The starting design was a 67-residue minibinder that laid two helices against a LuxR C-terminal-related transcriptional regulator from Klebsiella variicola.

Target sequence: MKAVSFFTKDDLFSESIVNFLKANEIHAVQYNIEKASVGSFETNEELIVVNLCSRFKYSLFAILSLNSMASKIKKRVIFICTSEIQSFYYEVVDVNDFYFLLVDKKYTHPEVKDLFYGHNIKRKANKRLTKRECLIFMMVIYGASITNVSKSMGVDYKTISTHVRNSCYKLNENNIRCIHKKLHFY

Starting binder: KTKEEIEFKKKELNIYQEAIAVKEEKLKEKEASDDDDDDDDIDLLKAEIRFLKEMAKKVQKELKKLQ

Here is the predicted structure of the unmutated complex.
């Protein structure tokens, strides 16, 4: 049974993921995502698994930490999220070898083995959000006003407002407040 | 507790600072290239660095209040 590093909050959802992995012959060694920092991802296990389904703040901290270490991390990283938010994470993750395990998808055992250990897996670039849309989205989630984003990006505020609305639609949400609630940002 | 909050914010600041350092190095590499096709990437990278610096600055201010 191969071992993976599982960065997560210790809750019932995490227990269900541990059981899912065990059923697929994968042993999860749990690490507390809320205490993780830049150096925390240099673990002894063969792969890194990161639960992005809890609080967005800690998910973003994990991604920033992994991106800062992208040149040093030789392990595959598996991110756990919903299909709705996958395109955002896909654009902000900068590690070389990564894939998504989607909580709203059913997997066969061979599909899980291919995801974790497969070679030549096509990493599809699902470009629902542009890089510009992702950066604007991140700023607004952190509470920047549309006016401040407009100044920072050098783009008029009407264009920023359109990008925010488009990002919400692409993430299947009515507005940014709904996304804040869904992501448990605070 | 106040000590726990201080340690959390120090961790947050370090995360932002390390991300800034990596992205500034990437910016230097892109600016040294003669490839004009990277201009939009350079502008976005500059905007991202500004954002991270703003977040780090906010955390530094919060740390000053707690210490």
């Amino acid at each position: 049974m191969k071992a993976v590093s599982f960065f997560t909050k210790d809750d019932l959802f995490s227990e269900s993921i541990v059981n899912f992995l065990k059923a697929n012959e994968i042993h999860a060694v749990q690490y507390n995502i809320e205490k993780a920092s830049v150096g925390s991802f240099e673990t002894n296990e063969e792969l890194i698994v990161v639960n992005l389904c809890s609080r967005f703040k800690y998910s973003l901290f994990a991604i920033l930490s992994l991106n800062s270490m992208a040149s040093k991390i030789k392990k595959r990283v598996i991110f756990i999220c919903t299909s709705e938010i996958q395109s955002f994470y896909y654009e902000v993750v900068d590690v070389n070898d990564f894939y998504f395990l989607l909580v709203d998808k059913k997997y066969t055992h061979p599909e899980v083995k291919d995801l974790f250990y497969g070679h030549n897996i096509k990493r599809k670039a699902n470009k629902r959000l542009t890089k510009r849309e992702c950066l604007i989205f991140m700023m607004v989630i952190y509470g920047a006003s549309i006016t401040n984003v407009s100044k920072s990006m050098g783009v008029d505020y009407k264009t920023i407002s359109t990008h925010v609305r488009n990002s919400c639609y692409k993430l299947n949400e009515n507005n940014i407040r709904c996304i804040h609630k869904k992501l448990h940002f605070y | 507790k106040t000590k726990e909050e201080i340690e959390f914010k120090k961790k947050e600041l370090n995360i932002y600072q390390e991300a800034i350092a990596v992205k500034e190095e990437k910016l230097k590499e892109k600016e040294a290239s003669d490839d004009d096709d990277d201009d939009d990437d350079i502008d976005l990278l500059k905007a991202e660095i500004r954002f991270l610096k703003e977040m780090a600055k906010k955390v530094q201010k919060e740390l000053k209040k707690l210490q």

On the binder's first helix, Phe8, Glu12, Ile15 and Tyr16 gathered around the target's Phe61, while Ala19 and Val22 met the target's Ser68. On the second, Leu44, Ala47, Glu48, Arg50, Phe51 and Met55 covered a target surface running from Lys131 to Met153, rich in methionines. Every structure here was computed, and every outcome is a predicted shift in binding rather than a measurement. In each round, binder replacements were made in the current lead and judged against it.

## Round 1: L44A+M55I

The binder's Leu44 lay against the target's Lys131 and Arg132, and its Met55 against the target's Tyr142. With both replaced, the variant came out far behind in the prediction. It had no reliable placement on the target. Alanine may have been too short to cover the hydrocarbon stems of lysine and arginine, though the stiffer isoleucine could also have contributed.

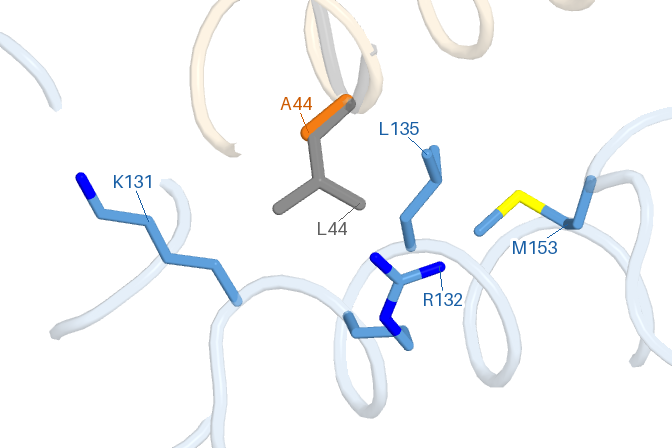
L44A with the variant laid onto the earlier pose, showing the old side chain in gray, the new in orange and target Lys131, Arg132, Leu135 and Met153 in blue. These views use one predicted model apiece and draw its polar contacts as dashes; the discussion ignores those that don't recur across predictions.

## Round 2: E12D+L44F

This round shortened the binder's Glu12, which touched the target's Phe61, and put a ring in place of Leu44, beside target Lys131 and Arg132. The pair underperformed badly in silico. No trustworthy complex emerged. Aspartate has less reach and favors helices less than glutamate, and phenylalanine may have fitted leucine's space poorly.

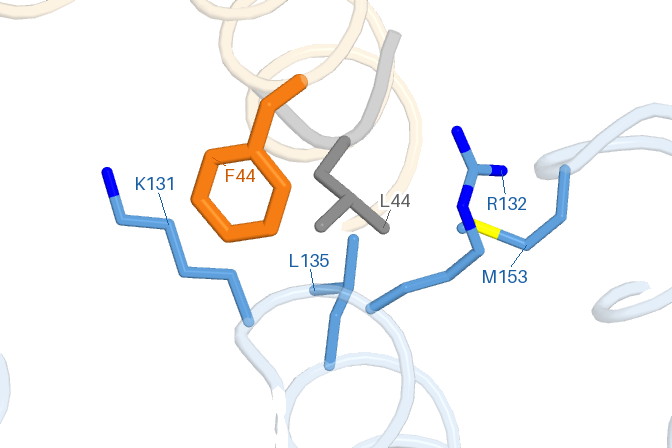
L44F beside target Lys131, Arg132, Leu135 and Met153.

## Round 3: K11F+L44N

The binder's Lys11 hydrogen-bonded to the backbone of target Glu34 and touched target Ser37; Leu44 still met target Lys131 and Arg132. The prediction put this variant far behind, with its position uncertain. Phenylalanine cannot make lysine's side-chain hydrogen bond, and asparagine offers little nonpolar surface, so either could have mattered.

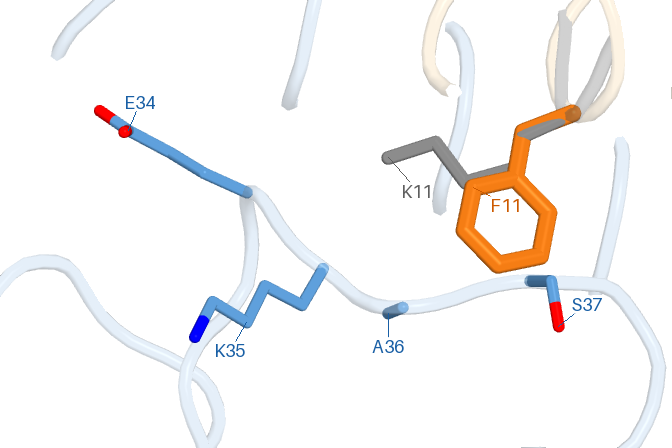
K11F near target Glu34, Lys35, Ala36 and Ser37, with the variant laid onto the earlier pose.

## Round 4: I15T+D43E

Ile15 of the binder contacted the target's Ser37, Phe61 and Leu64, whereas Asp43 had no consistent partner. This variant outperformed the starting design in silico and became the current lead. Thr15 kept only Phe61, Glu43 remained unengaged, and the binder's Phe8 gained target Arg55. A smaller residue at 15 may have let the helix settle differently, or glutamate may have steadied the second helix.

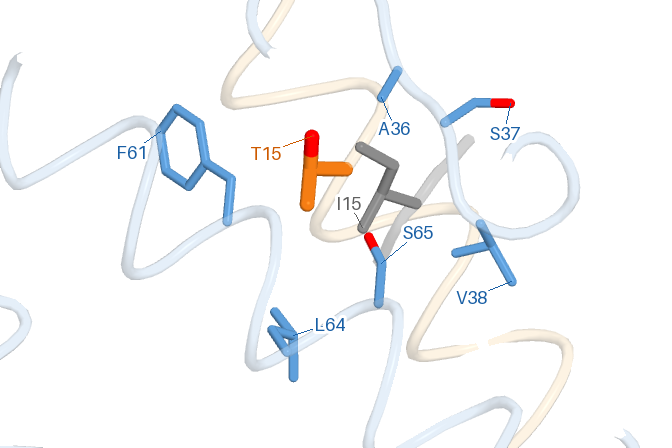
I15T among target Ala36, Ser37, Val38, Phe61, Leu64 and Ser65.

## Round 5: F8L+A47T

The binder's Phe8 nestled among target Arg55, Lys57, Tyr58 and Phe61, and its Ala47 faced target Met153. The new design came out far behind in the prediction. Thr47 added target Leu135, but Leu8 exchanged all its partners for target Lys35, and the binder's Lys11 and Glu18 lost hydrogen bonds to the target backbone. Removing the ring probably loosened the first helix, although threonine was not tested separately.

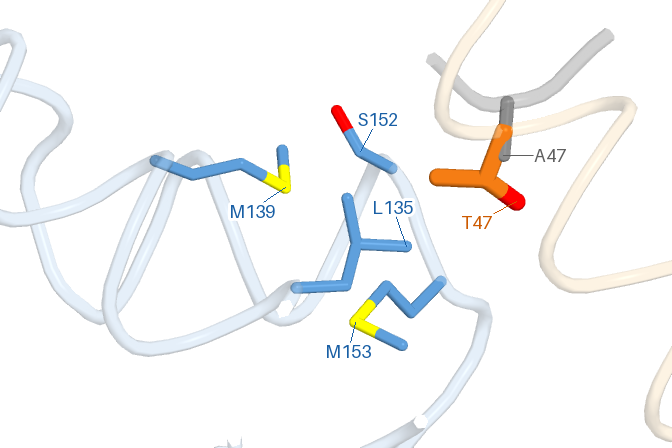
A47T with target Leu135, Met139, Ser152 and Met153.

## Round 6: E12S+F51S

In the current lead, Glu12 formed a salt bridge with target Lys57 and touched target Phe61, while Phe51 rested on target Met139, Tyr142 and Ala144. The double serine variant underperformed by a wide margin in silico. It could not be placed with confidence, plausibly because a charge pair and a large hydrophobic contact were removed together.

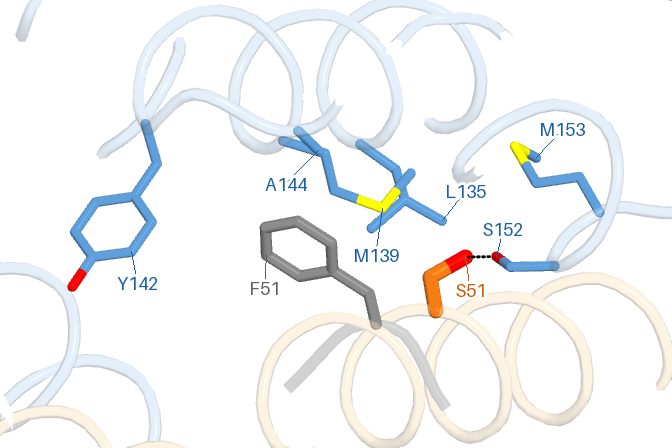
F51S with target Leu135, Met139, Tyr142, Ala144, Ser152 and Met153.

## Round 7: L44I+F51L

Both replacements kept hydrophobic character, at Leu44 (against target Lys131 and Arg132) and Phe51 (against target Met139, Tyr142 and Ala144). The result was far behind in the prediction. The binder shifted: Ile44 held only Lys131, and Leu51 met target Leu60, Leu64, Met138 and Met139. The binder's Phe8 lost most of its partners, and its Lys9 approached the like-charged target Lys57. Shape apparently mattered as well as hydrophobicity.

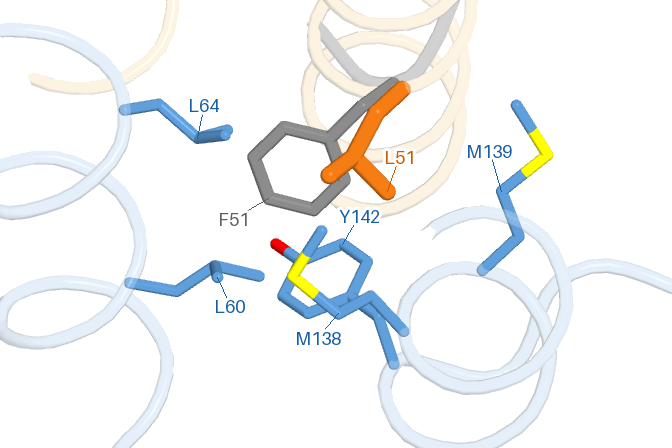
F51L with target Leu60, Leu64, Met138, Met139 and Tyr142, the old binder laid onto the new pose.

## Round 8: E12N+A19V

The binder's Glu12 engaged target Lys57 and Phe61, and its Ala19 sat against target Leu64. In silico, this variant underperformed the current lead. Val19 added target Ser68, but neutral Asn12 lost the salt bridge, and the binder's Phe8 slipped off target Arg55 and Phe61. Those losses seemingly outweighed the added contact.

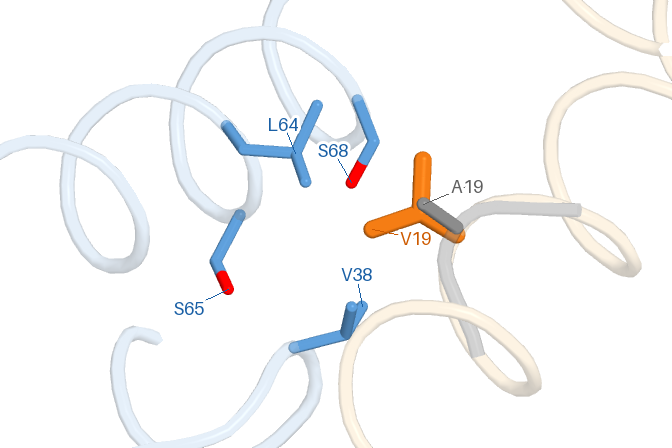
A19V near target Val38, Leu64, Ser65 and Ser68.

## Round 9: K23R+E54I

Lys23 of the binder only grazed target Leu64 and Ser68, and Glu54 made no lasting contact. The variant came out ahead in the prediction, and both replacements were carried forward. Arg23 hydrogen-bonded to Ser68, Ile54 reached target Asn148, and the binder's Arg50 settled against target Ser152. Arginine's broad hydrogen-bonding group and isoleucine's nonpolar surface may each have put an underused edge position to work.

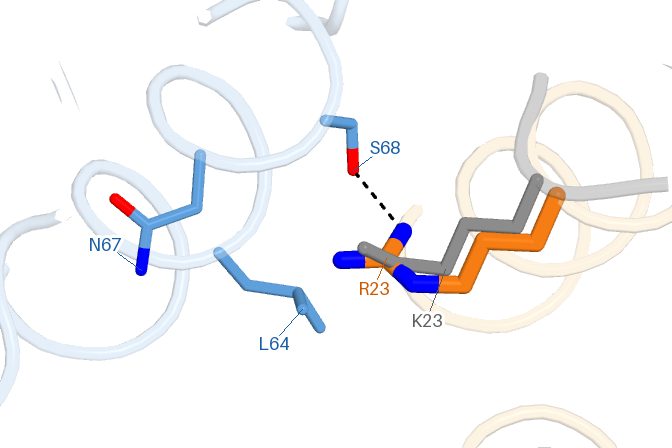
K23R beside target Leu64, Asn67 and Ser68.

## Round 10: K11R+L44Y

By now the binder's Lys11 bonded to the backbone of target Ala36 and touched target Phe61; Leu44 remained on target Lys131 and Arg132. This combination underperformed heavily in silico, and its docking was unreliable. Since arginine preserves lysine's charge, suspicion fell more on the bulky tyrosine, in keeping with the earlier Leu44 variants.

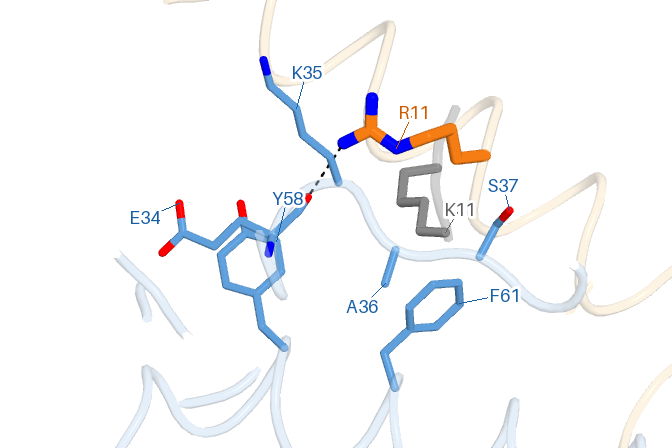
K11R with target Glu34, Lys35, Ala36, Ser37, Tyr58 and Phe61.

## Round 11: E43A+R50F

The binder's Glu43 had no regular partner, while its Arg50 lay along target Ser152 and hydrogen-bonded to that residue's backbone. Replacing them left the design far behind in the prediction. The binder took a different pose, with Phe50 on target Met139 and Ala144, and Ala43 just brushing target Met153. Arginine's hydrogen bond may have helped hold the helix in register.

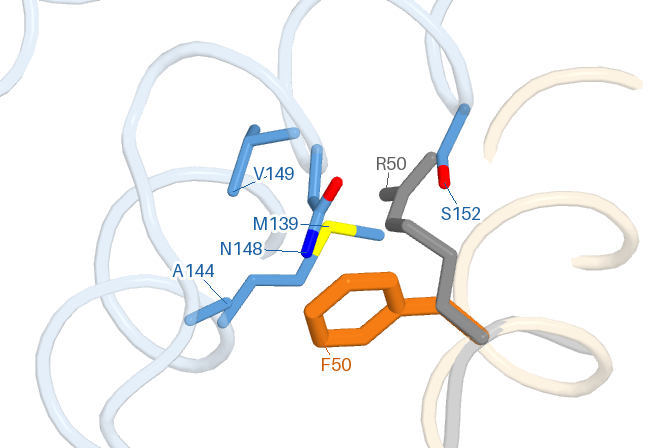
R50F with target Met139, Ala144, Asn148, Val149 and Ser152, the old binder laid onto the new pose.

## Round 12: E48G+R50K

Glu48 of the binder leaned on target Leu135, and Arg50 bonded to target Ser152. The variant substantially underperformed in silico. No dependable binding mode appeared. Glycine removes the side chain and tends to destabilize helices, while lysine keeps arginine's charge without its hydrogen-bonding geometry; either might explain the result.

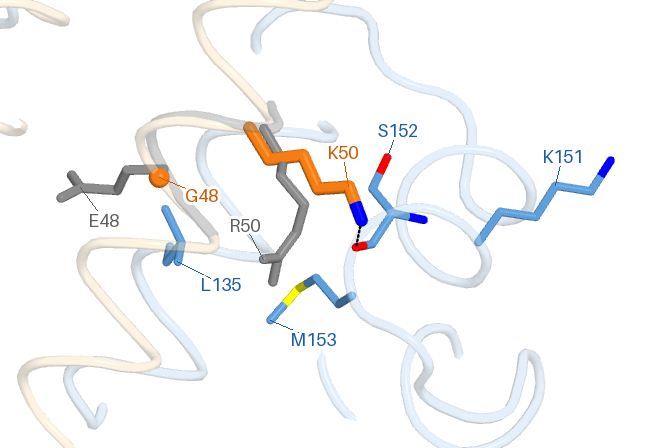
R50K and E48G with target Leu135, Lys151, Ser152 and Met153.

## Round 13: V22P+F51Q

The binder's Val22 touched target Ser68, and its Phe51 covered target Met139, Tyr142 and Ala144. This design came out a long way behind in the prediction. Pro22 kept its contact, and Gln51 retained Met139 and bonded to target Ser152, but lost Tyr142 and Ala144. The binder's Arg50 and Ile54 also lost packing. Proline's disruption of the helix and the missing ring were both plausible causes.

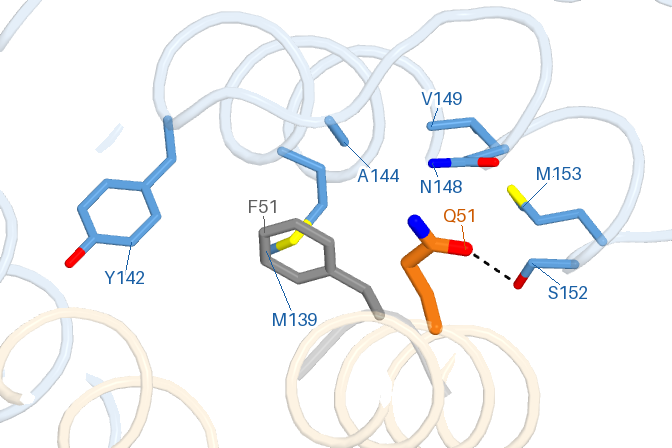
F51Q among target Met139, Tyr142, Ala144, Asn148, Val149, Ser152 and Met153.

## Round 14: E18M+L52I

Glu18 of the binder touched target Val38 and hydrogen-bonded to its backbone, while Leu52 met target Leu64. In silico the pair underperformed severely, leaving the binder's position unresolved. Methionine is a poor substitute for a carboxylate in hydrogen bonding, and isoleucine's branch near the backbone may have disturbed the helix.

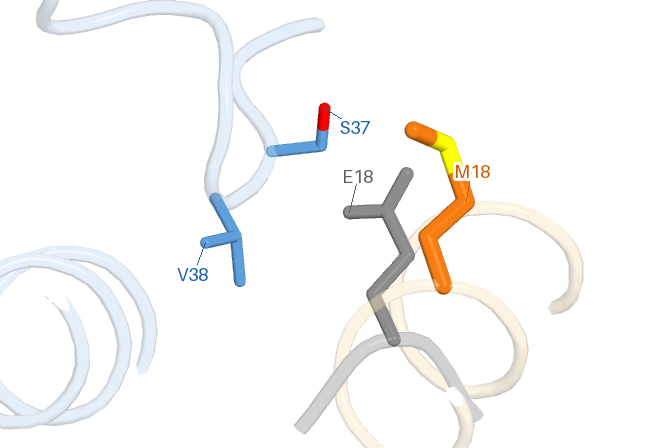
E18M next to target Ser37 and Val38.

## Round 15: E48Q+L52F

These replacements removed the charge from the binder's Glu48, on target Leu135, and enlarged its Leu52, on target Leu64. The prediction placed the variant far behind the current lead. With no credible complex to inspect, crowding at 52 and a need for charge at 48 remained only guesses.

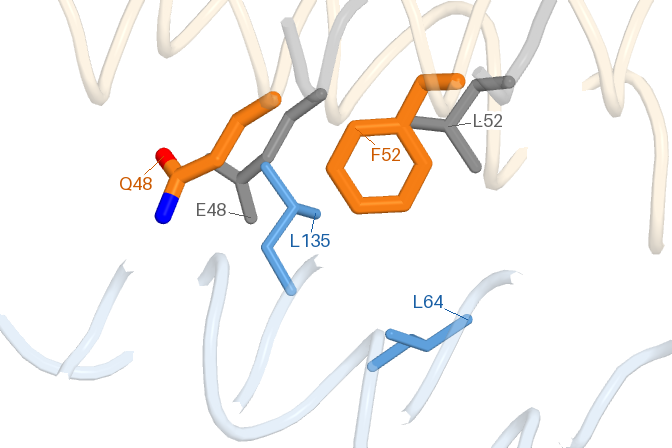
E48Q and L52F with target Leu64 and Leu135.

## Round 16: E12I+L44V

Branched hydrophobic residues replaced the binder's Glu12, then touching target Phe61, and Leu44, touching target Lys131 and Arg132. The variant underperformed greatly in silico and lacked a well-defined placement. Both newcomers favor helices less than the originals, and valine may not have reproduced leucine's fit.

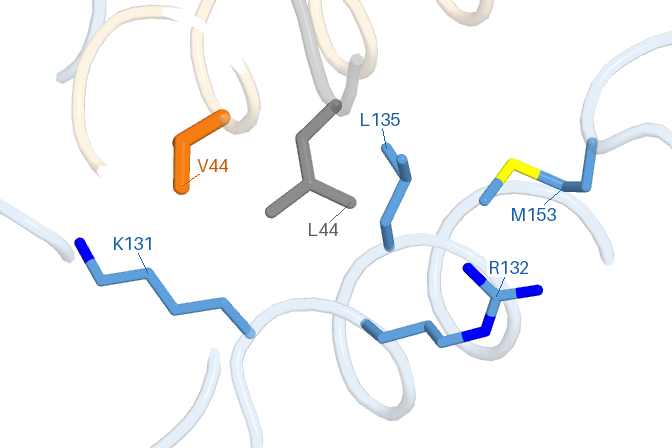
L44V beside target Lys131, Arg132, Leu135 and Met153.

## Round 17: K26Q+F51W

The binder's Lys26 no longer had a steady partner, and its Phe51 still lay on target Met139, Tyr142 and Ala144. This variant came out ahead in the prediction and became the current lead. Trp51 kept Met139 and Tyr142, and a backbone hydrogen bond now linked it to target Ser152; Gln26 merely skimmed target Ser68. Tryptophan was the likelier contributor, preserving aromatic packing while adding a polar link, though it was not tested alone.

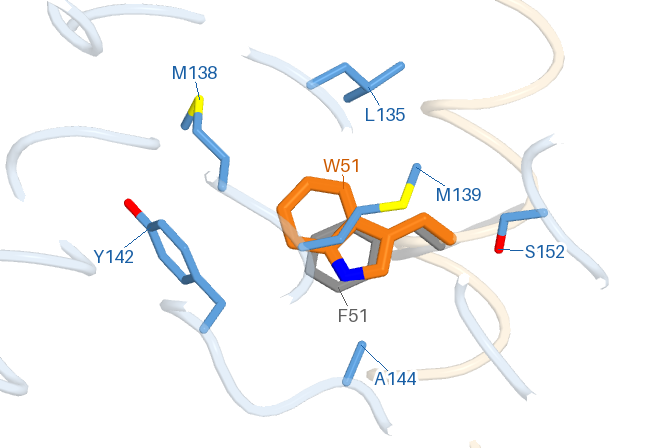
F51W with target Leu135, Met138, Met139, Tyr142, Ala144 and Ser152.

## Round 18: K11F+K58E

The binder's Lys11 bonded to the backbone of target Ala36 and touched target Tyr58 and Phe61, while its Lys58 grazed target Gly143. The variant came out level in the prediction, so the current lead stayed. Phe11 lost the hydrogen bond but contacted target Glu34, Lys35, Tyr58 and Phe61, and Glu58 bonded to target Asn148. Gains and losses may have balanced. Tolerance of Phe11 here pointed toward L44N as the problem in round 3, although the background differed.

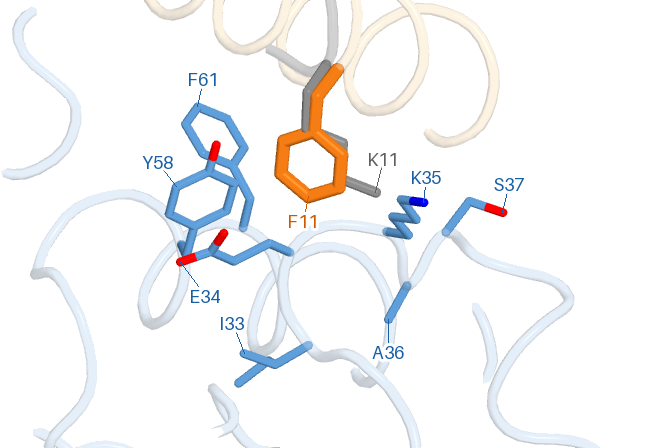
K11F with target Ile33, Glu34, Lys35, Ala36, Ser37, Tyr58 and Phe61.

## The overall best design

The best design, from round 17, carried I15T+K23R+K26Q+D43E+F51W+E54I. It far outperformed the start in silico, and its interface was predicted with confidence.

Final binder: KTKEEIEFKKKELNTYQEAIAVREEQLKEKEASDDDDDDDDIELLKAEIRWLKIMAKKVQKELKKLQ

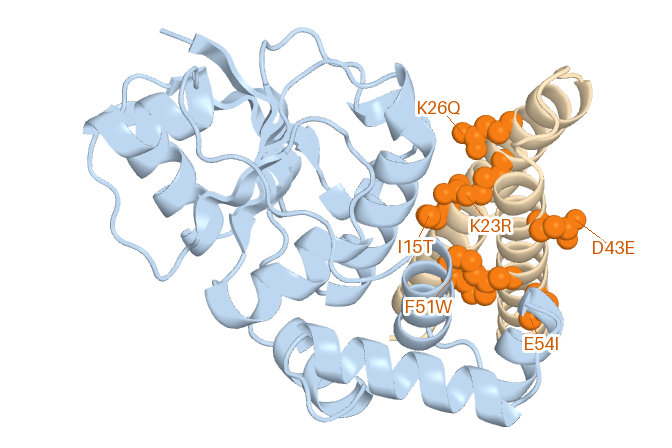
The final complex, with the target in pale blue, the binder in pale orange and side chains that differ from the start as orange spheres.

## What the target wants

The predictions favored an aromatic residue on each binder helix: Phe8 against target Lys57, Tyr58 and Phe61, and Trp51 against target Met139 and Tyr142. They also favored leucine at binder position 44, across target Lys131 and Arg132; every variant that changed it fell far behind.

Around these anchors, the favored binder kept Glu12 and the small Thr15 by target Phe61, and Glu48 on target Leu135. Glu18, Arg23 and Arg50 supplied hydrogen bonds to target Val38, Ser68 and Ser152, respectively, and Ile54 extended the interface to target Asn148. Position 11 appeared to accept lysine or phenylalanine.

The predictions discouraged nonaromatic residues at binder positions 8 and 51, replacing Glu12, Leu44, Glu48, Arg50 or Leu52, and putting glycine or proline into the helices. Because replacements always came in pairs, each preference remained an inference, best supported at the repeatedly varied positions 44 and 51.